Researcher: The target is the signal recognition particle 19 kDa protein from Thermoprotei.

Target sequence: MSRDYKGKKIVIYPQYIDSSIPRSRGRRIPRNIAIPKPRIEEIIEAAEELGLNPKYEESAYPKHWWIKGRIVVDKVGSKLNTLKLIAQKIKDLRK

Starting nanobody, numbered sequentially along its chain: QVQLVESGGGLVQPGGSLRLSCAASGFTFSDYLMTWVRQAPGKGPEWIAVIYGRVPLYRTDSTKGRFTISRDNAKNTLYLQMTSLKPEDTALYYCAKLDTDGGRLYIDYRGPGTQVTVSS

Modelled complex:
């Protein structure tokens, strides 16, 4: 399974949309659009409500009582647009 | 108190099917990531599938699409539908409530497991 997506899907990490960190530390959208300390569950819920078909993509298969991975969602327009939509939806869900 | 109790395991012939159930209590079931993890004797745990709400998020390639995770939030029950069972599927199958840390998923609570044995 490819771990680098082009076209119809994007990888979203919490830092991409986190208003509590600077762009140099991974934020990809303007701070005023971002949301402080987003959780993976919030990203999944937001993506599901937006119809973006969230998936968890395991980055390595360790034989441990934990796994590590990343969230993959359908893209709406640009990657930037998709990140902004998810961040706004999380803001709405937190209200 | 959080409780997870698996059932539905047993002895089955190769090619058979089983549906595992996990009864959950003591937490708001629909709010949490849930998983099935299996462990054969002397082996490390293997994550089978992960679900959030009604959304299947992850499924291991090793089962080649034979196993389907689902949940019924009204009944506080997690399911694993297993088909075309093979001897290598023999293991103790655990239901688990997950928590997250960054991109890592880890087990917050798990049940005692239900044994699945696939043998002629």

All structures and binding effects here are computed predictions, not laboratory measurements.

Where does the Thr100Val mutant stand in predicted binding relative to our reference, the starting nanobody?

Modeller: Level with it. Thr100, in the binder's CDR3, rests against target Ile40 and hydrogen-bonds to target Glu41. Valine has a similar shape but no hydroxyl, so it keeps only the Ile40 contact. The hydrogen bond seems to add little in this design.

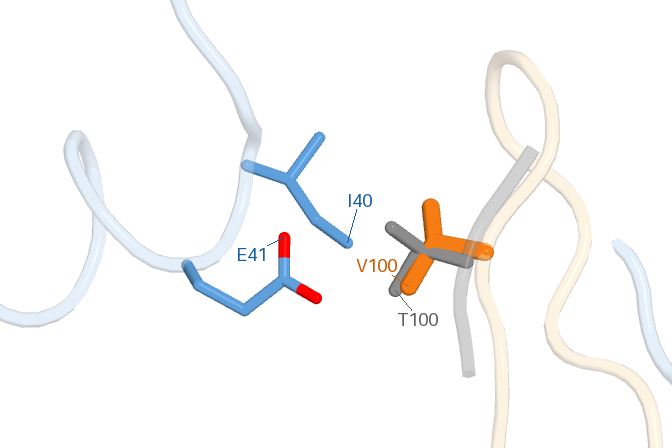
Thr100Val beside target Ile40 and Glu41, with the old side chain gray, the new one orange and target residues blue. Throughout, dashed lines are the polar contacts of just the one model drawn; a bond that most other predictions lack is treated as absent in the text.

Researcher: Does Tyr52Ser represent an improvement in binding?

Modeller: No, predicted binding is neither better nor worse. In CDR2, Tyr52 lies against target Glu41 and Ile44, whereas serine hydrogen-bonds to target Glu48. Binder Leu57 loses touch with target Lys55, but binder Leu33 reaches Ile44 and binder Arg54 forms a salt bridge with target Glu49. The gains and losses may cancel.

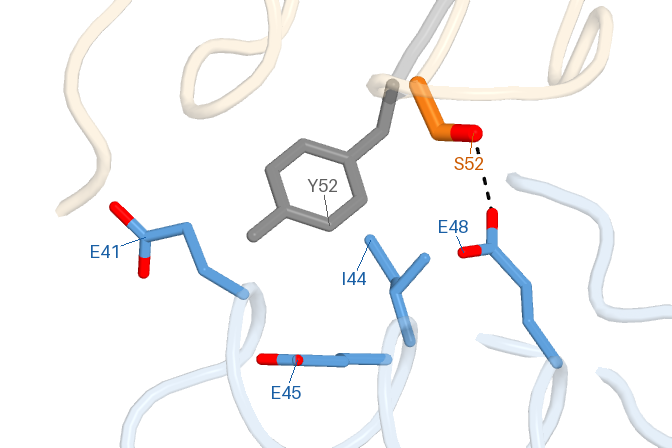
Tyr52Ser with target Glu41, Ile44, Glu45 and Glu48.

Researcher: Does Thr100Phe reduce binding?

Modeller: No, binding is predicted to hold. Phenylalanine keeps the contact with target Ile40 and extends to target Tyr56, while target Glu41 loses both its hydrogen bond and its contact with binder Leu33. The extra nonpolar packing plausibly offsets those losses.

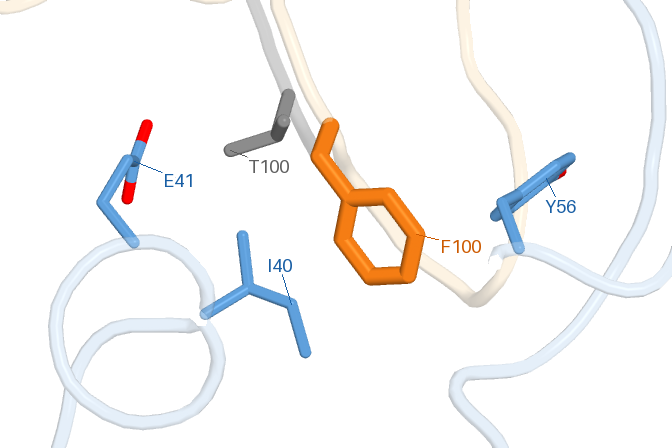
Thr100Phe with target Ile40, Glu41 and Tyr56.

Researcher: How does Leu57Trp alter the way the binder recognises the target?

Modeller: Predicted recognition worsens greatly. Leu57 in CDR2 nestles among target Ile44, Pro54 and Lys55, and its backbone hydrogen-bonds to that of target Tyr56. The mutant cannot be placed reliably on the target, so I can only infer that tryptophan is too bulky for this spot and disturbs the backbone pairing.

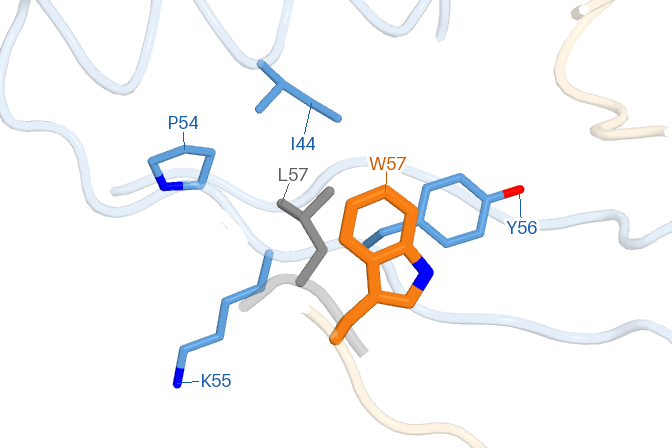
Leu57Trp with target Ile44, Pro54, Lys55 and Tyr56.

Researcher: Does Val55Tyr give better affinity than the reference has?

Modeller: No, poorer predicted affinity. Val55 in CDR2 sits against Glu48 on a target helix. No dependable bound arrangement emerges with tyrosine, so its contacts are unknown, but a large ring may be hard to fit so near the helix.

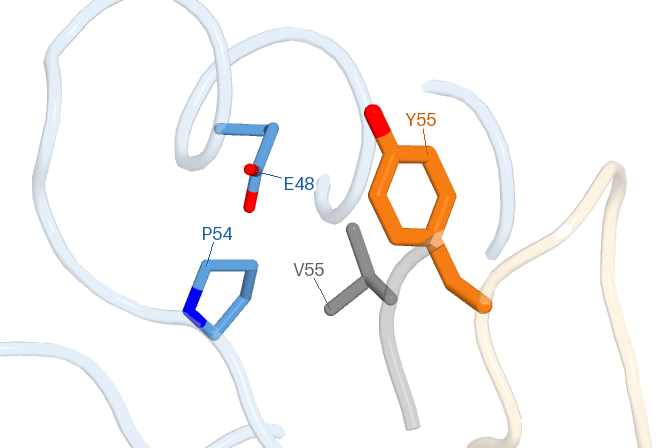
Val55Tyr with target Glu48 and Pro54.

Researcher: Where does Leu33Lys stand relative to the reference?

Modeller: Far behind in predicted binding. Leu33 in CDR1 leans on target Glu41. Lysine might look like a natural partner for that acid, yet the mutant has no convincing modelled complex. Perhaps partly burying a charge here costs more than a salt bridge could repay.

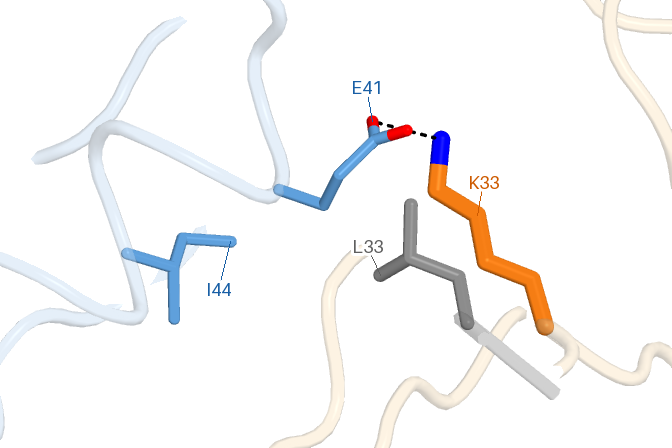
Leu33Lys with target Glu41 and Ile44.

Researcher: Is Thr100Glu+Arg104Tyr an improvement?

Modeller: No, a large predicted regression. In the reference CDR3, Thr100 meets target Ile40 and Glu41, and Arg104 lies against target Trp66. How the mutant would sit is uncertain. Glutamate could be repelled by Glu41, but with both positions changing, neither substitution can be singled out.

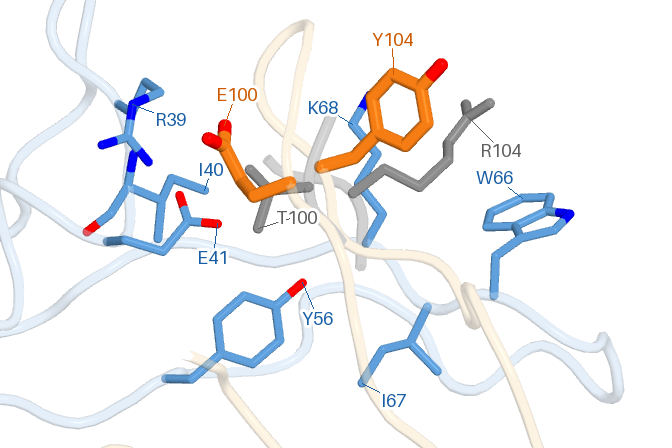
Thr100Glu+Arg104Tyr laid onto the reference pose, with target residues including Ile40, Glu41 and Trp66.

Researcher: Does Tyr52Phe+Thr100Ser reduce binding?

Modeller: No, computed binding holds. Binder Phe52 covers target Glu41 and Ile44 as tyrosine does, and binder Ser100 retains both the contact with target Ile40 and the hydrogen bond to Glu41. The tyrosine hydroxyl and threonine methyl appear dispensable here, at least when removed together.

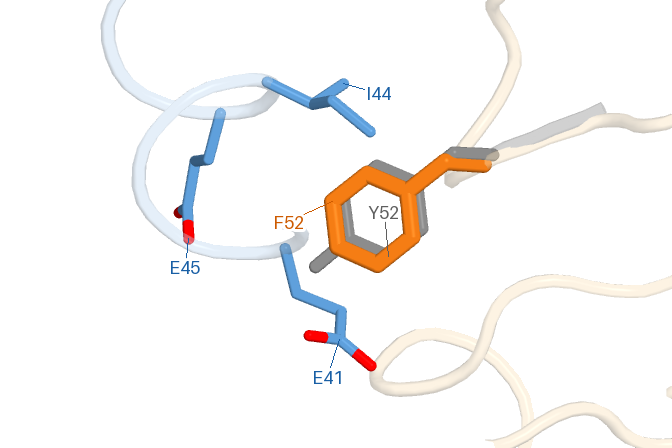
Tyr52Phe with target Glu41, Ile44 and Glu45.

Researcher: How does Gly102Asn alter recognition?

Modeller: It is essentially unchanged in the prediction. Gly102 in CDR3 only grazes target Ile40, and asparagine finds no lasting partner on the target. Its amide probably stays in water, neither helping nor interfering.

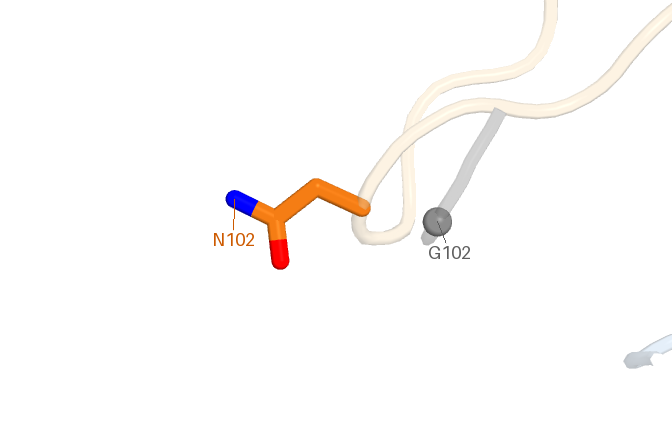
Gly102Asn, with no target residue near enough to be drawn.

Researcher: Does Tyr58Asn give better affinity than the reference?

Modeller: No, affinity is expected to be poorer. Tyr58 in CDR2 lies across target Tyr56 and Glu58. Asparagine still touches the former and hydrogen-bonds to the latter, and binder Asp99 gains a salt bridge with target Arg39. These polar additions, which compete with water, apparently cannot replace the broad surface of the ring.

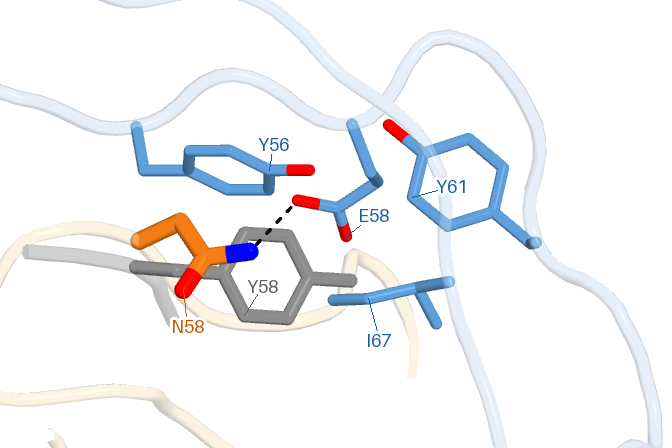
Tyr58Asn with target Tyr56, Glu58, Tyr61 and Ile67.

Researcher: Where does Arg104Leu stand against the reference?

Modeller: Ahead in predicted binding, so this mutant becomes the reference. Both side chains at this CDR3 position rest on target Trp66, so the contacts alone do not explain the gain. Leucine may suit the indole ring by offering a hydrophobic surface with less flexibility and no charge to keep hydrated.

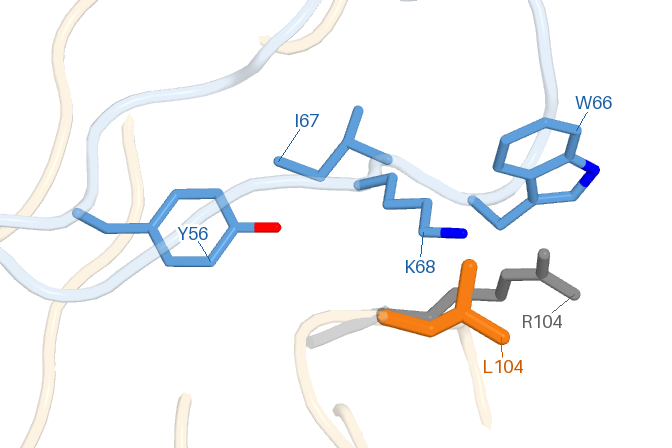
Arg104Leu with target Tyr56, Trp66, Ile67 and Lys68.

Researcher: Does Thr100Asp+Leu104Arg improve on that?

Modeller: No, the prediction is a severe regression, with no trustworthy bound structure. Restoring arginine gives up the preferred leucine beside target Trp66. Aspartate probably adds its own penalty, since it replaces the threonine that hydrogen-bonds to target Glu41 with a negative charge, although it is not tested alone.

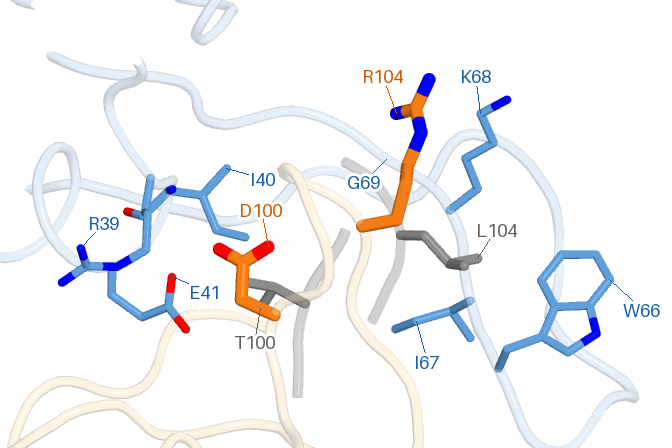
Thr100Asp+Leu104Arg laid onto the reference pose, with target residues including Arg39, Glu41 and Trp66.

Researcher: Does Gly102Trp reduce binding?

Modeller: No, modelled binding holds. Where glycine merely brushes target Ile40, tryptophan reaches target Gln15, while binder Thr100 loses its packing against target Glu41. There seems to be room for a large side chain here, but no net reward.

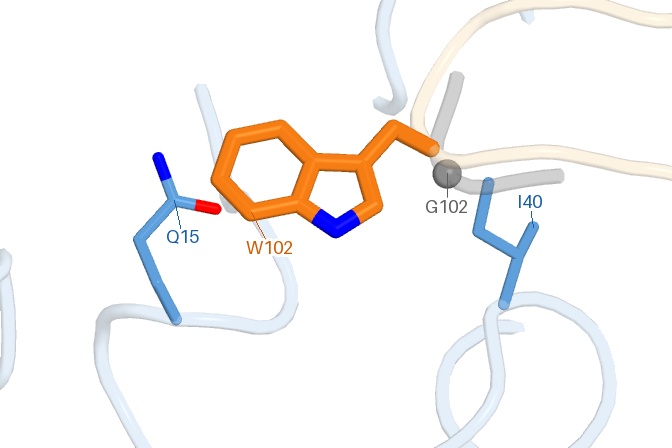
Gly102Trp with target Gln15 and Ile40.

Researcher: What does Thr100Arg do to recognition?

Modeller: It worsens sharply in the prediction. Binder Thr100 fits against target Ile40 and Glu41, hydrogen-bonding to the latter, whereas the arginine mutant has no well-defined placement. Size alone is an unlikely cause, given that the starting design tolerates phenylalanine. A long, charged side chain may be poorly suited to the space by Ile40, with target Arg39 nearby.

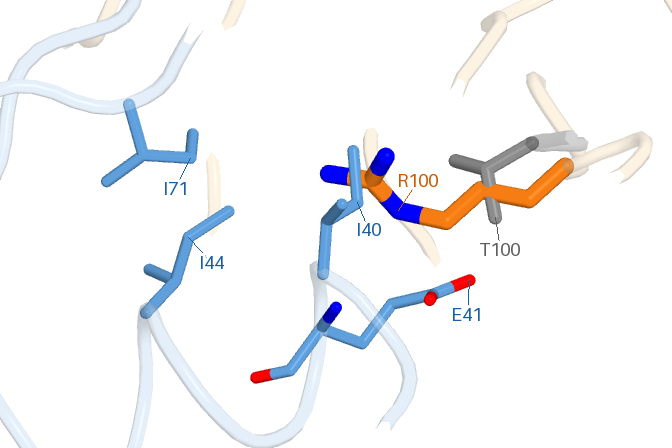
Thr100Arg laid onto the reference pose, with target Ile40, Glu41, Ile44 and Ile71.

Researcher: Does Val55Ala give better affinity than the reference has?

Modeller: Yes, better predicted affinity, and Ala55 joins Leu104 in the new reference. Valine presses on target Glu48, while alanine hardly reaches it. Binder Tyr52 now touches and hydrogen-bonds to target Glu45, though binder Thr100 loses packing against target Glu41. The gain may be indirect, with CDR2 settling differently along the helix.

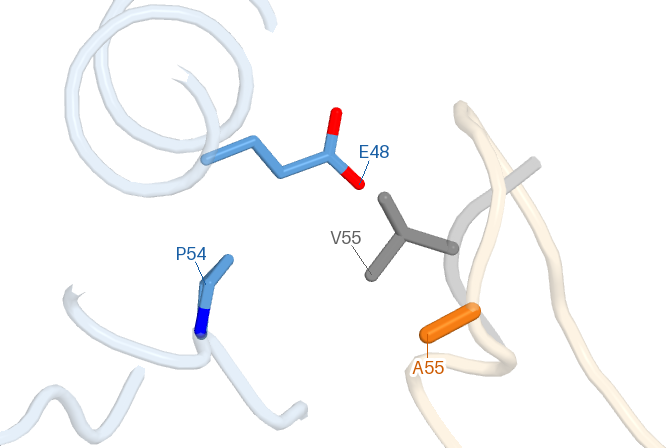
Val55Ala with target Glu48 and Pro54.

Researcher: Where does Gly53Arg+Ala55Ile stand relative to that reference?

Modeller: Ahead in computed binding, and both CDR2 substitutions are carried forward. Gly53 and Ala55 only skim target Glu48. Now binder Arg53 forms a salt bridge with target Glu45, and binder Ile55 fits against target Ile44 and Glu48. Binder Tyr52 gives up its Glu45 contacts, but framework Glu46 gains a hydrogen bond to target Tyr61, and binder Thr100 gains one to target Arg39 while packing against target Glu41 again. A positive charge and an aliphatic side chain plausibly complement this acidic, partly hydrophobic helix, though their contributions cannot be separated.

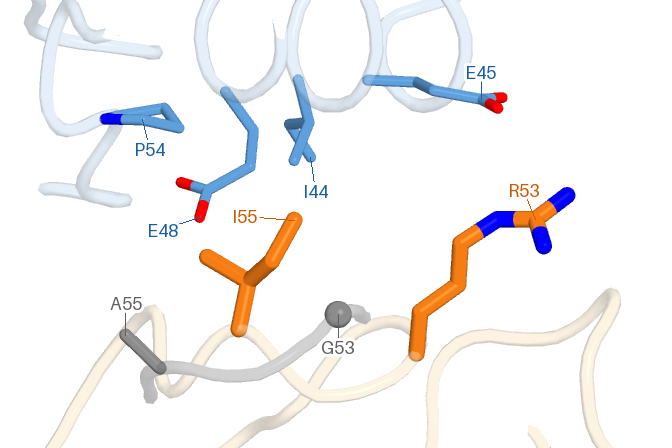
Gly53Arg+Ala55Ile with target Ile44, Glu45, Glu48 and Pro54.

Researcher: Does Thr100Asn represent an improvement?

Modeller: No, a predicted regression. Asparagine keeps the contact with target Ile40 and the hydrogen bond to target Glu41, but lacks threonine's hydrogen bond to target Arg39 and its packing against Glu41. Threonine does more in this reference than in the starting design, which may make it harder to replace.

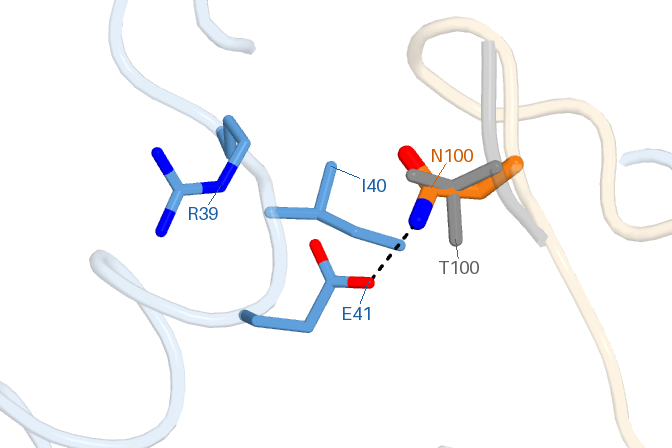
Thr100Asn with target Arg39, Ile40 and Glu41.

Researcher: Does Gly102Val+Ile107Val reduce binding?

Modeller: Yes, predicted binding falls steeply. In CDR3, Gly102 lightly touches target Pro14 and Ile40, while Val102 has no consistent contact. Binder Val107 stays against target Trp65, like isoleucine, and adds a hydrogen bond between their backbones, while binder Tyr106 gains contact with target Trp66. However, binder Gln39 leaves Trp65, and target Arg39 loses its salt bridge with binder Asp99 and its hydrogen bond with binder Thr100. Replacing a flexible glycine may reshape the loop, or the shorter side chain at 107 may loosen the fit; either could be responsible.

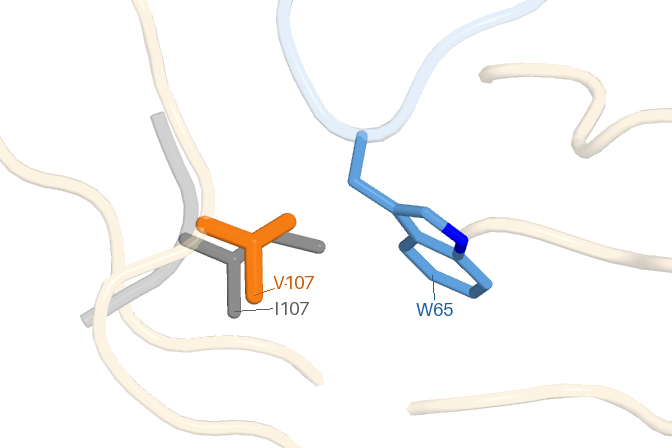
Ile107Val with target Trp65.

Researcher: How does Thr100Met alter recognition?

Modeller: Modelled recognition worsens. Methionine lies against target Ile40 and Tyr56 but cannot replace threonine's hydrogen bonds to target Arg39 and Glu41. Binder Leu33, Glu46 and Asp99 also lose their links to target Glu41, Tyr61 and Arg39, respectively, although binder Tyr52 regains target Glu45. Phenylalanine makes similar nonpolar contacts without penalty in the starting design, so the cost may lie in polar links that the starting design lacks.

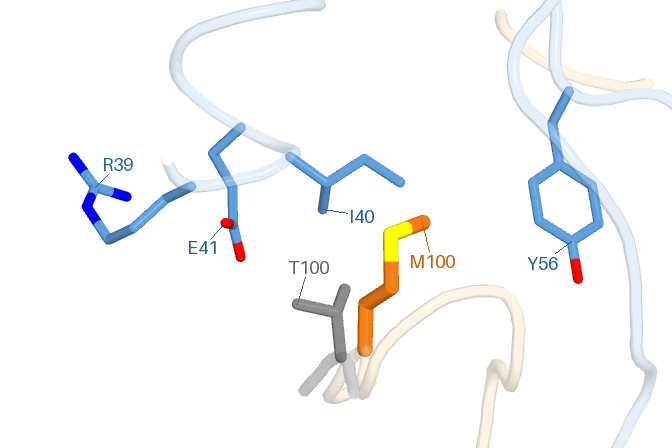
Thr100Met with target Arg39, Ile40, Glu41 and Tyr56.

Researcher: Which design is best overall?

Modeller: The one carrying Gly53Arg+Val55Ile+Arg104Leu relative to the start. It is predicted to bind far better than the starting nanobody, and its interface is modelled with confidence.

Final sequence: QVQLVESGGGLVQPGGSLRLSCAASGFTFSDYLMTWVRQAPGKGPEWIAVIYRRIPLYRTDSTKGRFTISRDNAKNTLYLQMTSLKPEDTALYYCAKLDTDGGLLYIDYRGPGTQVTVSS

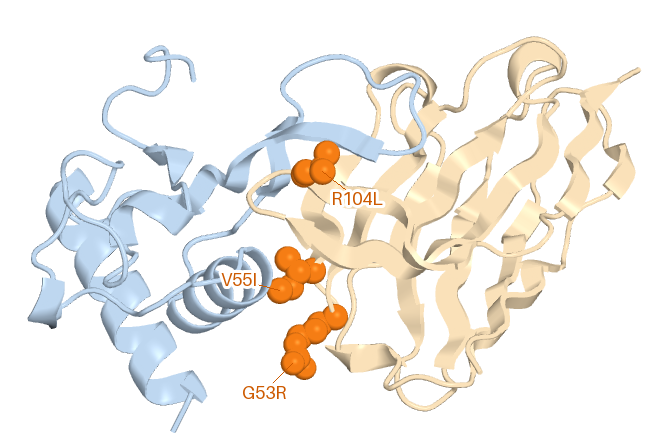
The whole final complex, with the target pale blue, the binder pale orange and side chains that differ from the start as orange spheres.

Researcher: What does this target want from a binder?

Modeller: The predictions favor hydrophobic cover for target Trp65, Trp66 and Ile67. Framework residues including Val37, Pro45, Trp47 and Tyr94 gather around Trp65 with CDR3 Ile107, and leucine is preferred to arginine at binder position 104, against Trp66. Backbone hydrogen bonds join binder Leu57, Gly103 and Leu105 to target Tyr56, Gly69 and Ile67, respectively. Most of these binder positions are never varied, so their importance is inferred from the structure.

In CDR2, the predictions favor leucine at 57 and the tyrosine ring at 58. Facing the acidic helix, they favor arginine at 53 together with isoleucine at 55, although alanine beats valine at 55 when 53 is glycine. At binder position 100, they favor keeping the small, hydroxyl-bearing threonine, which in the final design bonds to both target Arg39 and Glu41, beside the salt bridge from binder Asp99 to Arg39. Binder positions 52 and 102 tolerate the single substitutions tried, without benefit.

They argue against tryptophan at binder position 57, tyrosine at 55, asparagine at 58, lysine at 33 and the pair Gly102Val+Ile107Val. At 100, they disfavor asparagine and methionine in the final design, and probably any charge, though only arginine is tested alone. A nearby acid on the target is not enough to make a positive side chain welcome.